User: A tyrosine lies amid the mostly helical site on my target, a HEAT repeat domain-containing protein from Spirurina.

The target sequence is: MAAVGHLRKDLITCYIYLLEHENDHSRKGACRALGVLNSGRSLDALAFVAANDPVLSVREEAIQALHKMGHDIDDLANFETTKI

The starting minibinder is: DELLKALLKLLKIAMKMKDKKERNKIIQLILDLQSIILEFMADPDIDPKEKKKKKKAAIKIAKILIKHYKKHGDDHEVKEVKKILKWIKSISS

In silico complex, binder last:
Amino acid sequence: MAAVGHLRKDLITCYIYLLEHENDHSRKGACRALGVLNSGRSLDALAFVAANDPVLSVREEAIQALHKMGHDIDDLANFETTKI
Amino acid sequence: DELLKALLKLLKIAMKMKDKKERNKIIQLILDLQSIILEFMADPDIDPKEKKKKKKAAIKIAKILIKHYKKHGDDHEVKEVKKILKWIKSISS
């Protein structure tokens, strides 16, 4: 149980890192994986991607991941107001 | 869990690849594969038609990864992807 939790934590860390990947398809894949894993650690990073990613489909994927995790896009507005 | 270890190993190895173009391609394939596997682990109630389509997609991706790693002589990575492929094939569709 503790070993499985440690492996999930390491996977989540890798996926959060990949949210900044230069390839937009990889960023979308990371969003999807984080949405399935449903870890609170990923919320801030997904919210940032949802608001700020230059690619529309990546933003949509991040929003869908947050929704899958039970989070409303209204919660994202506070993170996005400081982008400039 | 042997499956989670295989997923983590493959992702970490791919992230360390030196060729940027190939690294991007391999990471993309791994993430697509892992998303499907994680979904299967998390949701036992997936619609059977959706499950069958995703299983076929996952098998295709795994075979592409195996071919890639065999071409480069990466026997360890071949072994890890084969564990994942075996797991995918064992789930009912």
């Amino acid at each position: 149980m503790a070993a499985v939790g440690h492996l999930r934590k390491d996977l989540i860390t890798c996926y959060i890192y990949l949210l900044e990947h230069e390839n937009d398809h990889s960023r979308k894949g990371a969003c999807r994986a984080l949405g399935v894993l449903n870890s609170g650690r990923s919320l801030d990073a997904l919210a940032f991607v949802a608001a700020n990613d230059p690619v529309l489909s990546v933003r949509e994927e991040a929003i869908q991941a947050l929704h899958k995790m039970g989070h409303d896009i209204d919660d994202l507005a506070n993170f996005e107001t400081t982008k400039i | 869990d042997e499956l989670l270890k295989a997923l983590l190993k493959l992702l970490k190895i791919a992230m360390k690849m030196k060729d940027k173009k190939e690294r991007n391609k391999i990471i993309q394939l791994i993430l697509d594969l892992q998303s499907i596997i994680l979904e299967f682990m998390a949701d036992p109630d997936i619609d059977p038609k959706e499950k069958k389509k995703k299983k076929k997609a996952a098998i295709k991706i795994a075979k592409i990864l195996i071919k890639h790693y065999k071409k480069h002589g990466d026997d360890h990575e071949v072994k890890e992807v084969k564990k994942i492929l075996k797991w995918i094939k064992s789930i009912s569709s």

How do they fit together?

Reply: Every structure and outcome here is a computed prediction, not an experimental measurement. That tyrosine, target Y15, meets binder L11, L31 and L38 and hydrogen-bonds to binder Q34. The binder's first helix lies along target L7, L11, C14 and L18, while its second forms salt bridges with target E22 and R32. This design is our first template, meaning the best so far.

User: Binder L4 touches target L7, and binder K20 pairs with target E22. What affinity change is expected from L4→Q with K20→R?

Reply: A predicted decrease, so the template stays. Neither new residue keeps a steady contact, the binder shifts, and its L11 loses target Y15 and L18. Glutamine probably suits a leucine neighbor poorly, though either mutation could be responsible.

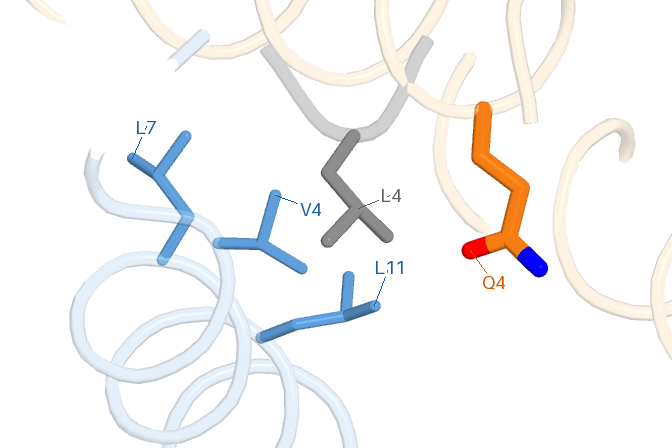
Binder L4→Q beside target V4, L7 and L11, with the old side chain gray, the new one orange and target residues blue. Here and below, any dashes link polar atoms that lie close in one sampled model; the description keeps to bonds found in a majority of the models.

User: Binder L7 grazes target L11, and binder Q28 rests against target H25. Are L7→F and Q28→N tolerated without loss of affinity?

Reply: No, predicted affinity falls sharply, and both are dropped. The binder cannot be placed reliably, leaving no contacts to explain the loss.

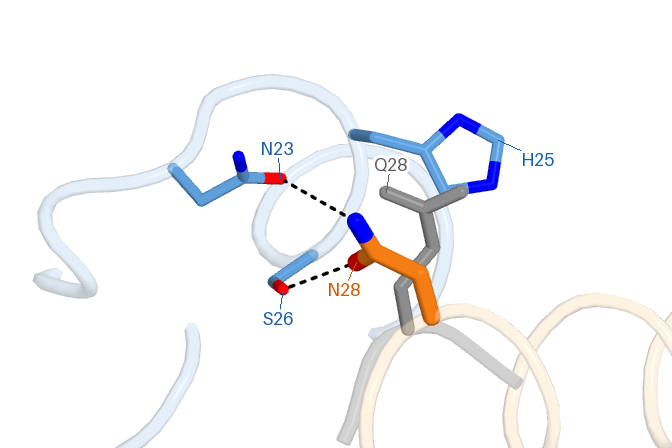
Binder Q28→N near target N23, H25 and S26.

User: If Q28→N came instead with K20→H, replacing the lysine paired with target E22, would the complex be more or less stable?

Reply: Less stable, as modelled. Binder N28 keeps target H25 and adds hydrogen bonds to target N23 and S26, but binder H20 has no lasting partner. Histidine is shorter than lysine and mostly uncharged, so the lost salt bridge may outweigh those bonds.

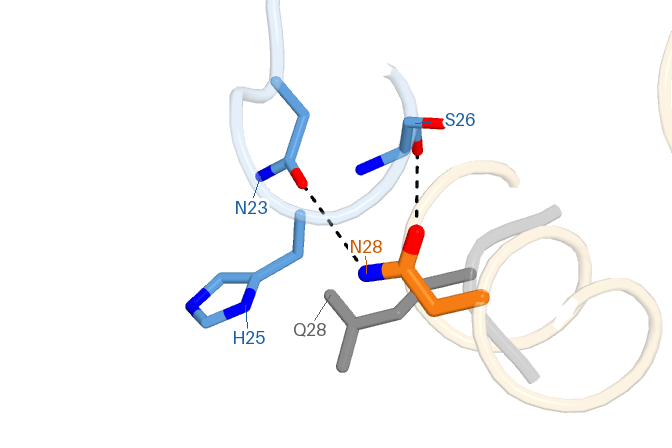
Binder Q28→N with target N23, H25 and S26.

User: Binder K5 leans on target L7. Is K5→R a downgrade when combined with Q28→E, beside target H25?

Reply: No, a predicted upgrade, and this becomes the template. Both residues keep their partners, so the contacts do not explain the gain. Glutamate may suit the partly basic surroundings of target H25, but its effect cannot be separated from the arginine's.

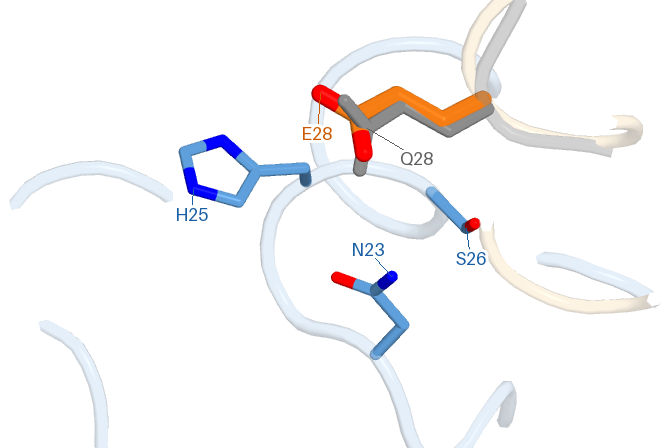
Binder Q28→E alongside target N23, H25 and S26.

User: Binder I27 touches target L18, while I61, in the binder's third helix, has no steady target contact. Do I27→L and I61→A loosen the hold?

Reply: Yes, the predicted hold weakens, so neither is kept. Binder L27 meets target H21 instead, and binder L11 and L31 also lose target L18, despite some new contacts elsewhere. The different branching may disturb that hydrophobic cluster, or alanine may support the binder's fold less well.

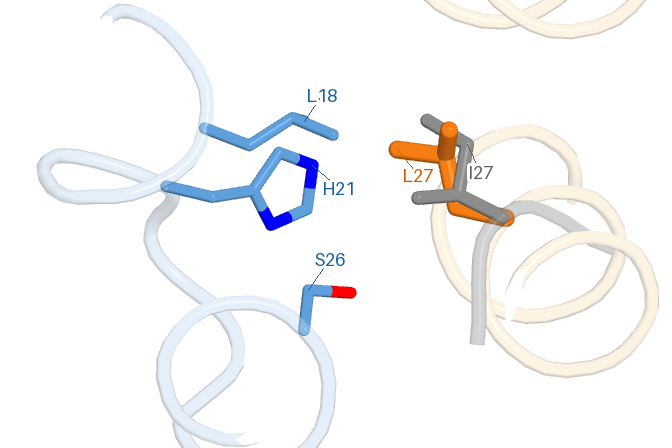
Binder I27→L near target L18, H21 and S26.

User: Binder L11 nestles against target C14, Y15 and L18, and binder P48 lies outside the interface in the third helix. How should L11→M with P48→S change affinity?

Reply: A large decrease is predicted, and the template stands. No dependable arrangement emerges. Flexible methionine might fill leucine's place poorly, though this design does not isolate it.

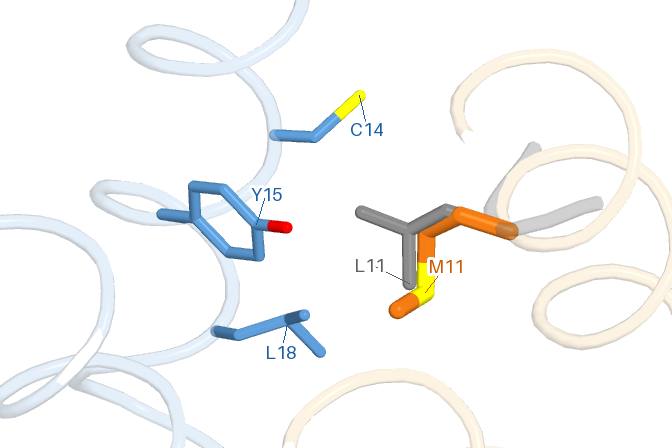
Binder L11→M with target C14, Y15 and L18.

User: D1, at the binder's tip, touches target V4, and binder M15 covers target C14, Y17 and L18. Are D1→F and M15→V tolerated?

Reply: No, much of the predicted affinity is lost, and the binder's placement becomes uncertain. Valine lacks methionine's reach and is less favorable in helices, which could matter, as could the bulky ring at the tip.

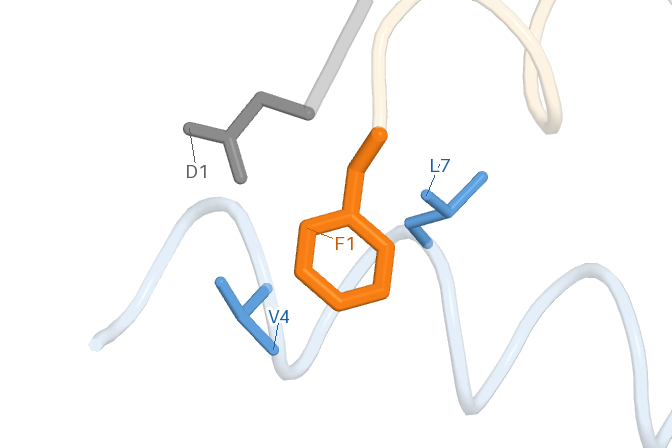
Binder D1→F beside target V4 and L7.

User: Binder R5 contacts target L7, and binder L11 still meets target C14, Y15 and L18. Would R5→F with L11→F make the complex more or less stable?

Reply: Far less stable in the prediction, with no trustworthy binding geometry. A rigid ring may not fit where leucine does, although losing the arginine could contribute.

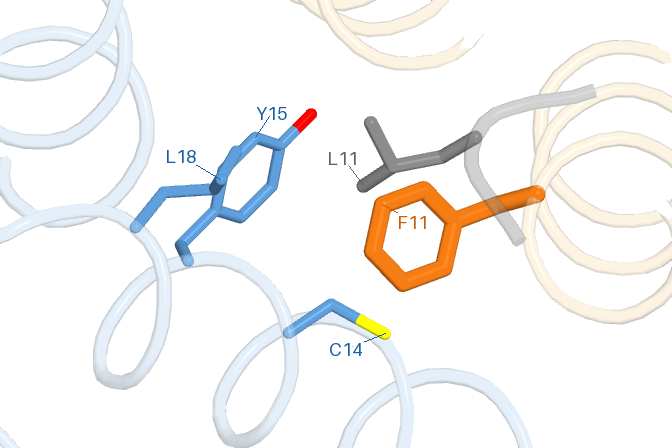
Binder L11→F among target C14, Y15 and L18.

User: Binder D32 forms a salt bridge with target R32, which binder S35 also touches. Should D32→R with S35→W count as a downgrade?

Reply: Yes, a severe predicted downgrade, without a convincing complex. The charge reversal probably repels the target's arginine, and tryptophan may crowd a space that held only serine.

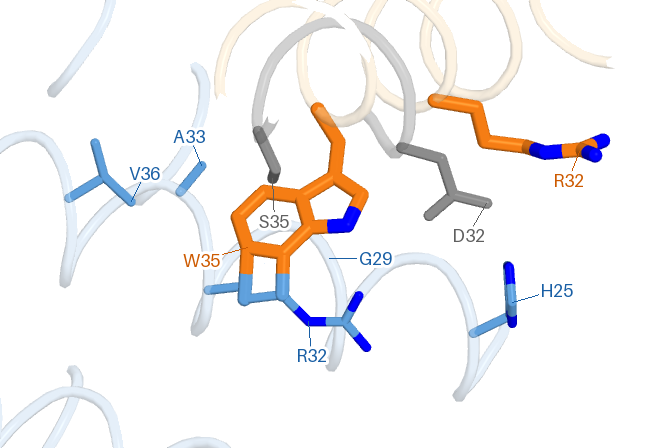
Binder S35→W and D32→R facing target H25, G29, R32, A33 and V36.

User: Does S35→V, at that same contact with target R32, reduce the hold when paired with the outlying P48→S?

Reply: No, the predicted hold becomes much firmer, and both mutations enter the template. Binder V35 reaches target A33 as well as R32, binder L7 settles onto target L11, and binder E39 meets target V36. A compact hydrophobic side chain plausibly fills the space beside the alanine. Binder S48 remains outside the interface, but could help through the fold.

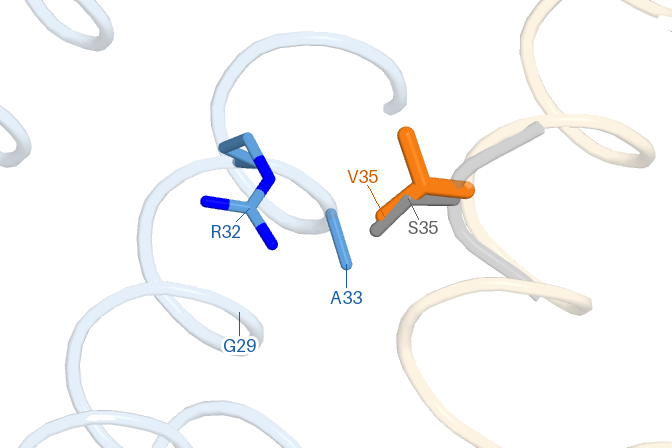
Binder S35→V near target G29, R32 and A33.

User: Binder L11 now sits against target Y15 and L18, and binder L38 against target Y15, A33, V36 and L37. What is expected from L11→W with L38→F?

Reply: A steep drop in predicted affinity, so both leucines stay. The binder finds no reliable position, perhaps because larger rings around target Y15 prevent the helices from approaching closely.

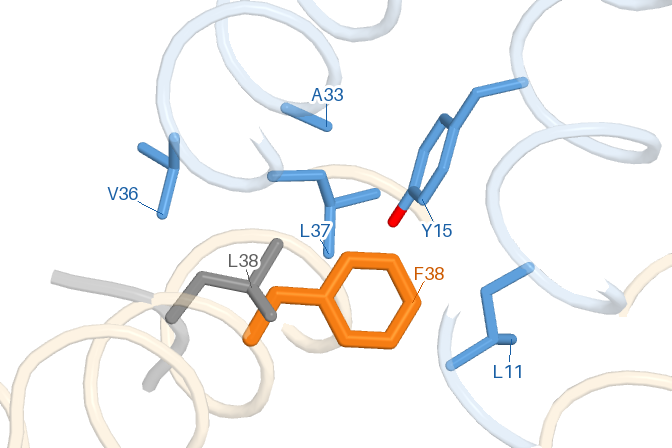
Binder L38→F among target L11, Y15, A33, V36 and L37.

User: Binder D1 touches target V4, while binder A42, in the second helix, only brushes target V36. Are D1→S and A42→E tolerated?

Reply: Yes, and predicted affinity even improves, making this the template. Binder E42 lies against target V36 and forms a salt bridge with target R8, while binder S1 just skims target V4 and L7. The added charge pair is a plausible reason, though the mutations are not tested separately.

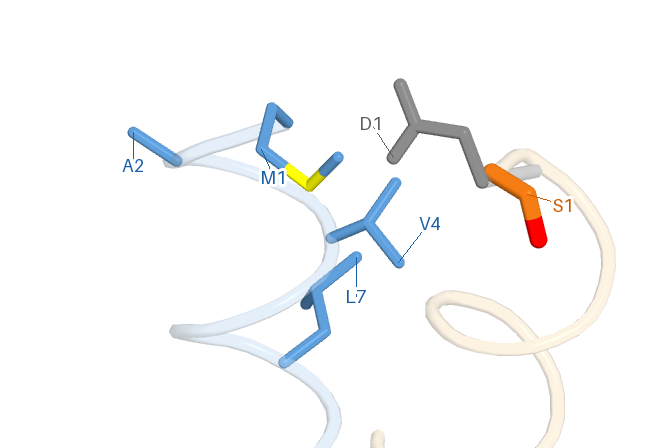
Binder D1→S beside target M1, A2, V4 and L7.

User: Binder E22 has no regular target partner, whereas binder L31 contacts target Y15, L18, S26 and G29. With E22→T and L31→I, is the complex more or less stable?

Reply: Less stable, by prediction, so neither carries forward. Binder I31 misses target L18, and binder L38 loses target Y15. Branching nearer the backbone may alter how the helices seat.

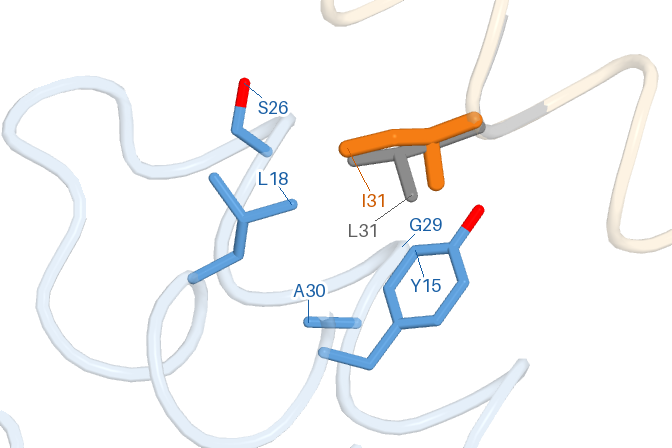
Binder L31→I with target Y15, L18, S26, G29 and A30.

User: Is that same central mutation, L31→I, a downgrade alongside I64→M, away from the interface in the binder's third helix?

Reply: Yes, a predicted downgrade. Again binder I31 misses target L18 and binder L38 loses target Y15. The same losses with a different companion suggest that isoleucine's shape is the problem.

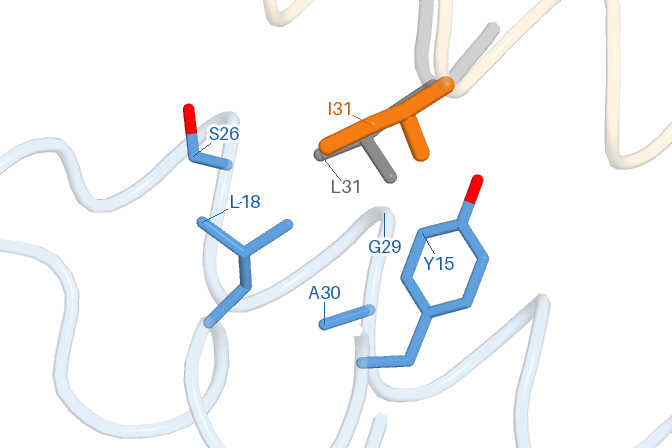
Binder L31→I facing target Y15, L18, S26, G29 and A30.

User: Binder S1 skims target V4 and L7, and binder E28 rests on target H25. Do S1→T and E28→D weaken the hold?

Reply: Yes, the modelled hold is reduced. Binder T1 remains marginal, while binder D28 keeps target H25 and hydrogen-bonds to target N23 and S26, as asparagine does. The contacts offer no clear cause, but every design with a shortened residue 28 fares worse, hinting that length matters.

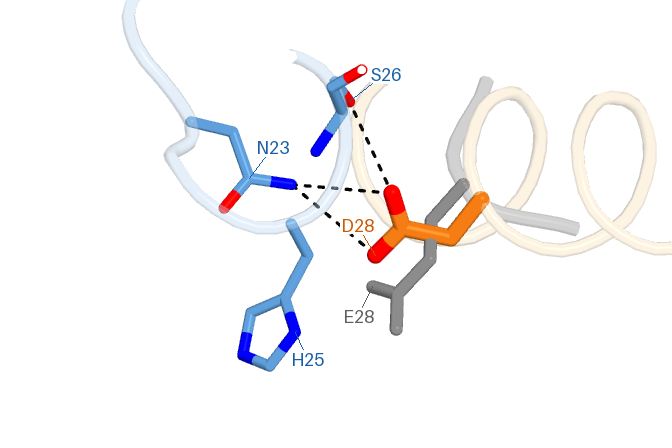
Binder E28→D near target N23, H25 and S26.

User: Binder L7 lies against target L11, and binder K20 pairs with target E22. What affinity change should L7→V with K20→M bring?

Reply: A large predicted decrease, leaving the template unchanged. Binder V7 still reaches target L11, but binder M20 hardly meets target E22. The missing charge is a likely contributor, though valine might also weaken the first helix.

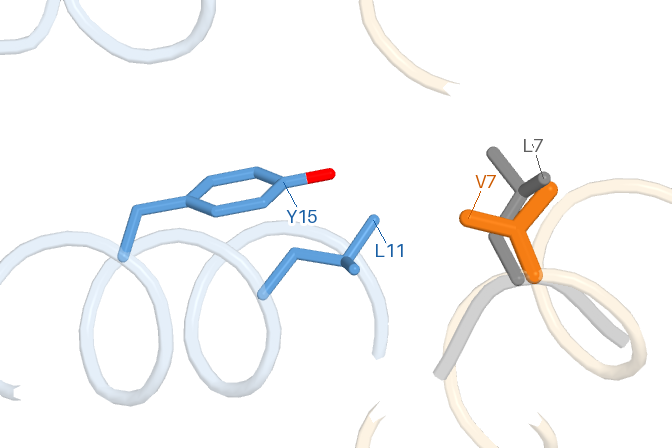
Binder L7→V beside target L11 and Y15.

User: Binder L4 contacts target L7, and binder V35 contacts target R32 and A33. Are L4→A and V35→N tolerated without loss?

Reply: No, computed affinity drops heavily, and no credible complex forms. Both mutations remove hydrophobic surface, so either could undermine the packing.

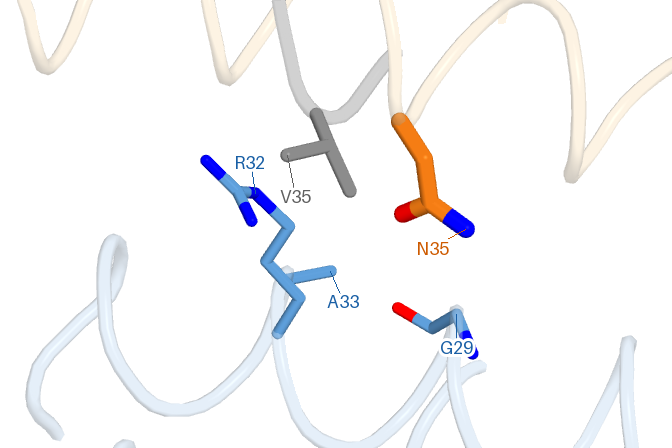
Binder V35→N near target G29, R32 and A33.

User: Which design is best overall?

Reply: The template carrying D1→S, K5→R, Q28→E, S35→V, A42→E and P48→S. Its interface is confidently modelled, and it is predicted to bind far better than the start.

Its sequence is: SELLRALLKLLKIAMKMKDKKERNKIIELILDLQVIILEFMEDPDIDSKEKKKKKKAAIKIAKILIKHYKKHGDDHEVKEVKKILKWIKSISS

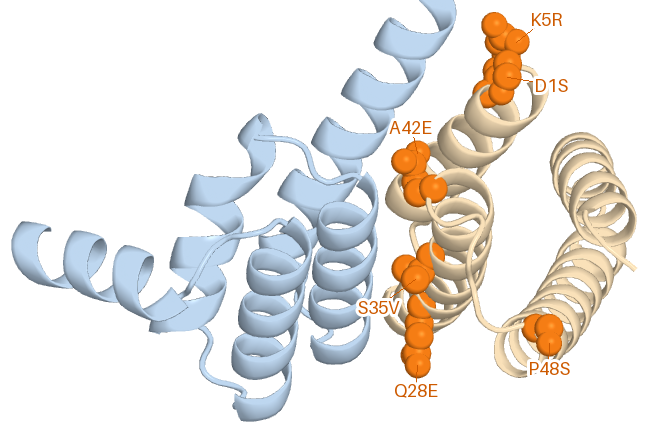
The whole final complex, with the target pale blue, the binder pale orange and side chains that differ from the start as orange spheres.

User: What does this target want from a binder?

Reply: The predictions favor a closely fitted aliphatic center: binder L11, M15, L31 and L38 around target Y15 and L18, with binder Q34 hydrogen-bonding to the tyrosine. Binder leucines 4, 7 and 8 extend that surface, and a compact valine at 35 covers target A33.

Around this center, they favor complementary charges, with binder K20 and R23 facing target E22, binder D32 facing target R32, and binder E42 facing target R8. They also favor binder R5 together with E28.

Because the mutations come in pairs, advice on single positions remains inference. In the binder, the predictions argue against aromatic rings at 11, 35 and 38, isoleucine at 31, shorter side chains at 28, and replacing K20, even with arginine. Extra hydrogen bonds alone do not ensure a better predicted design.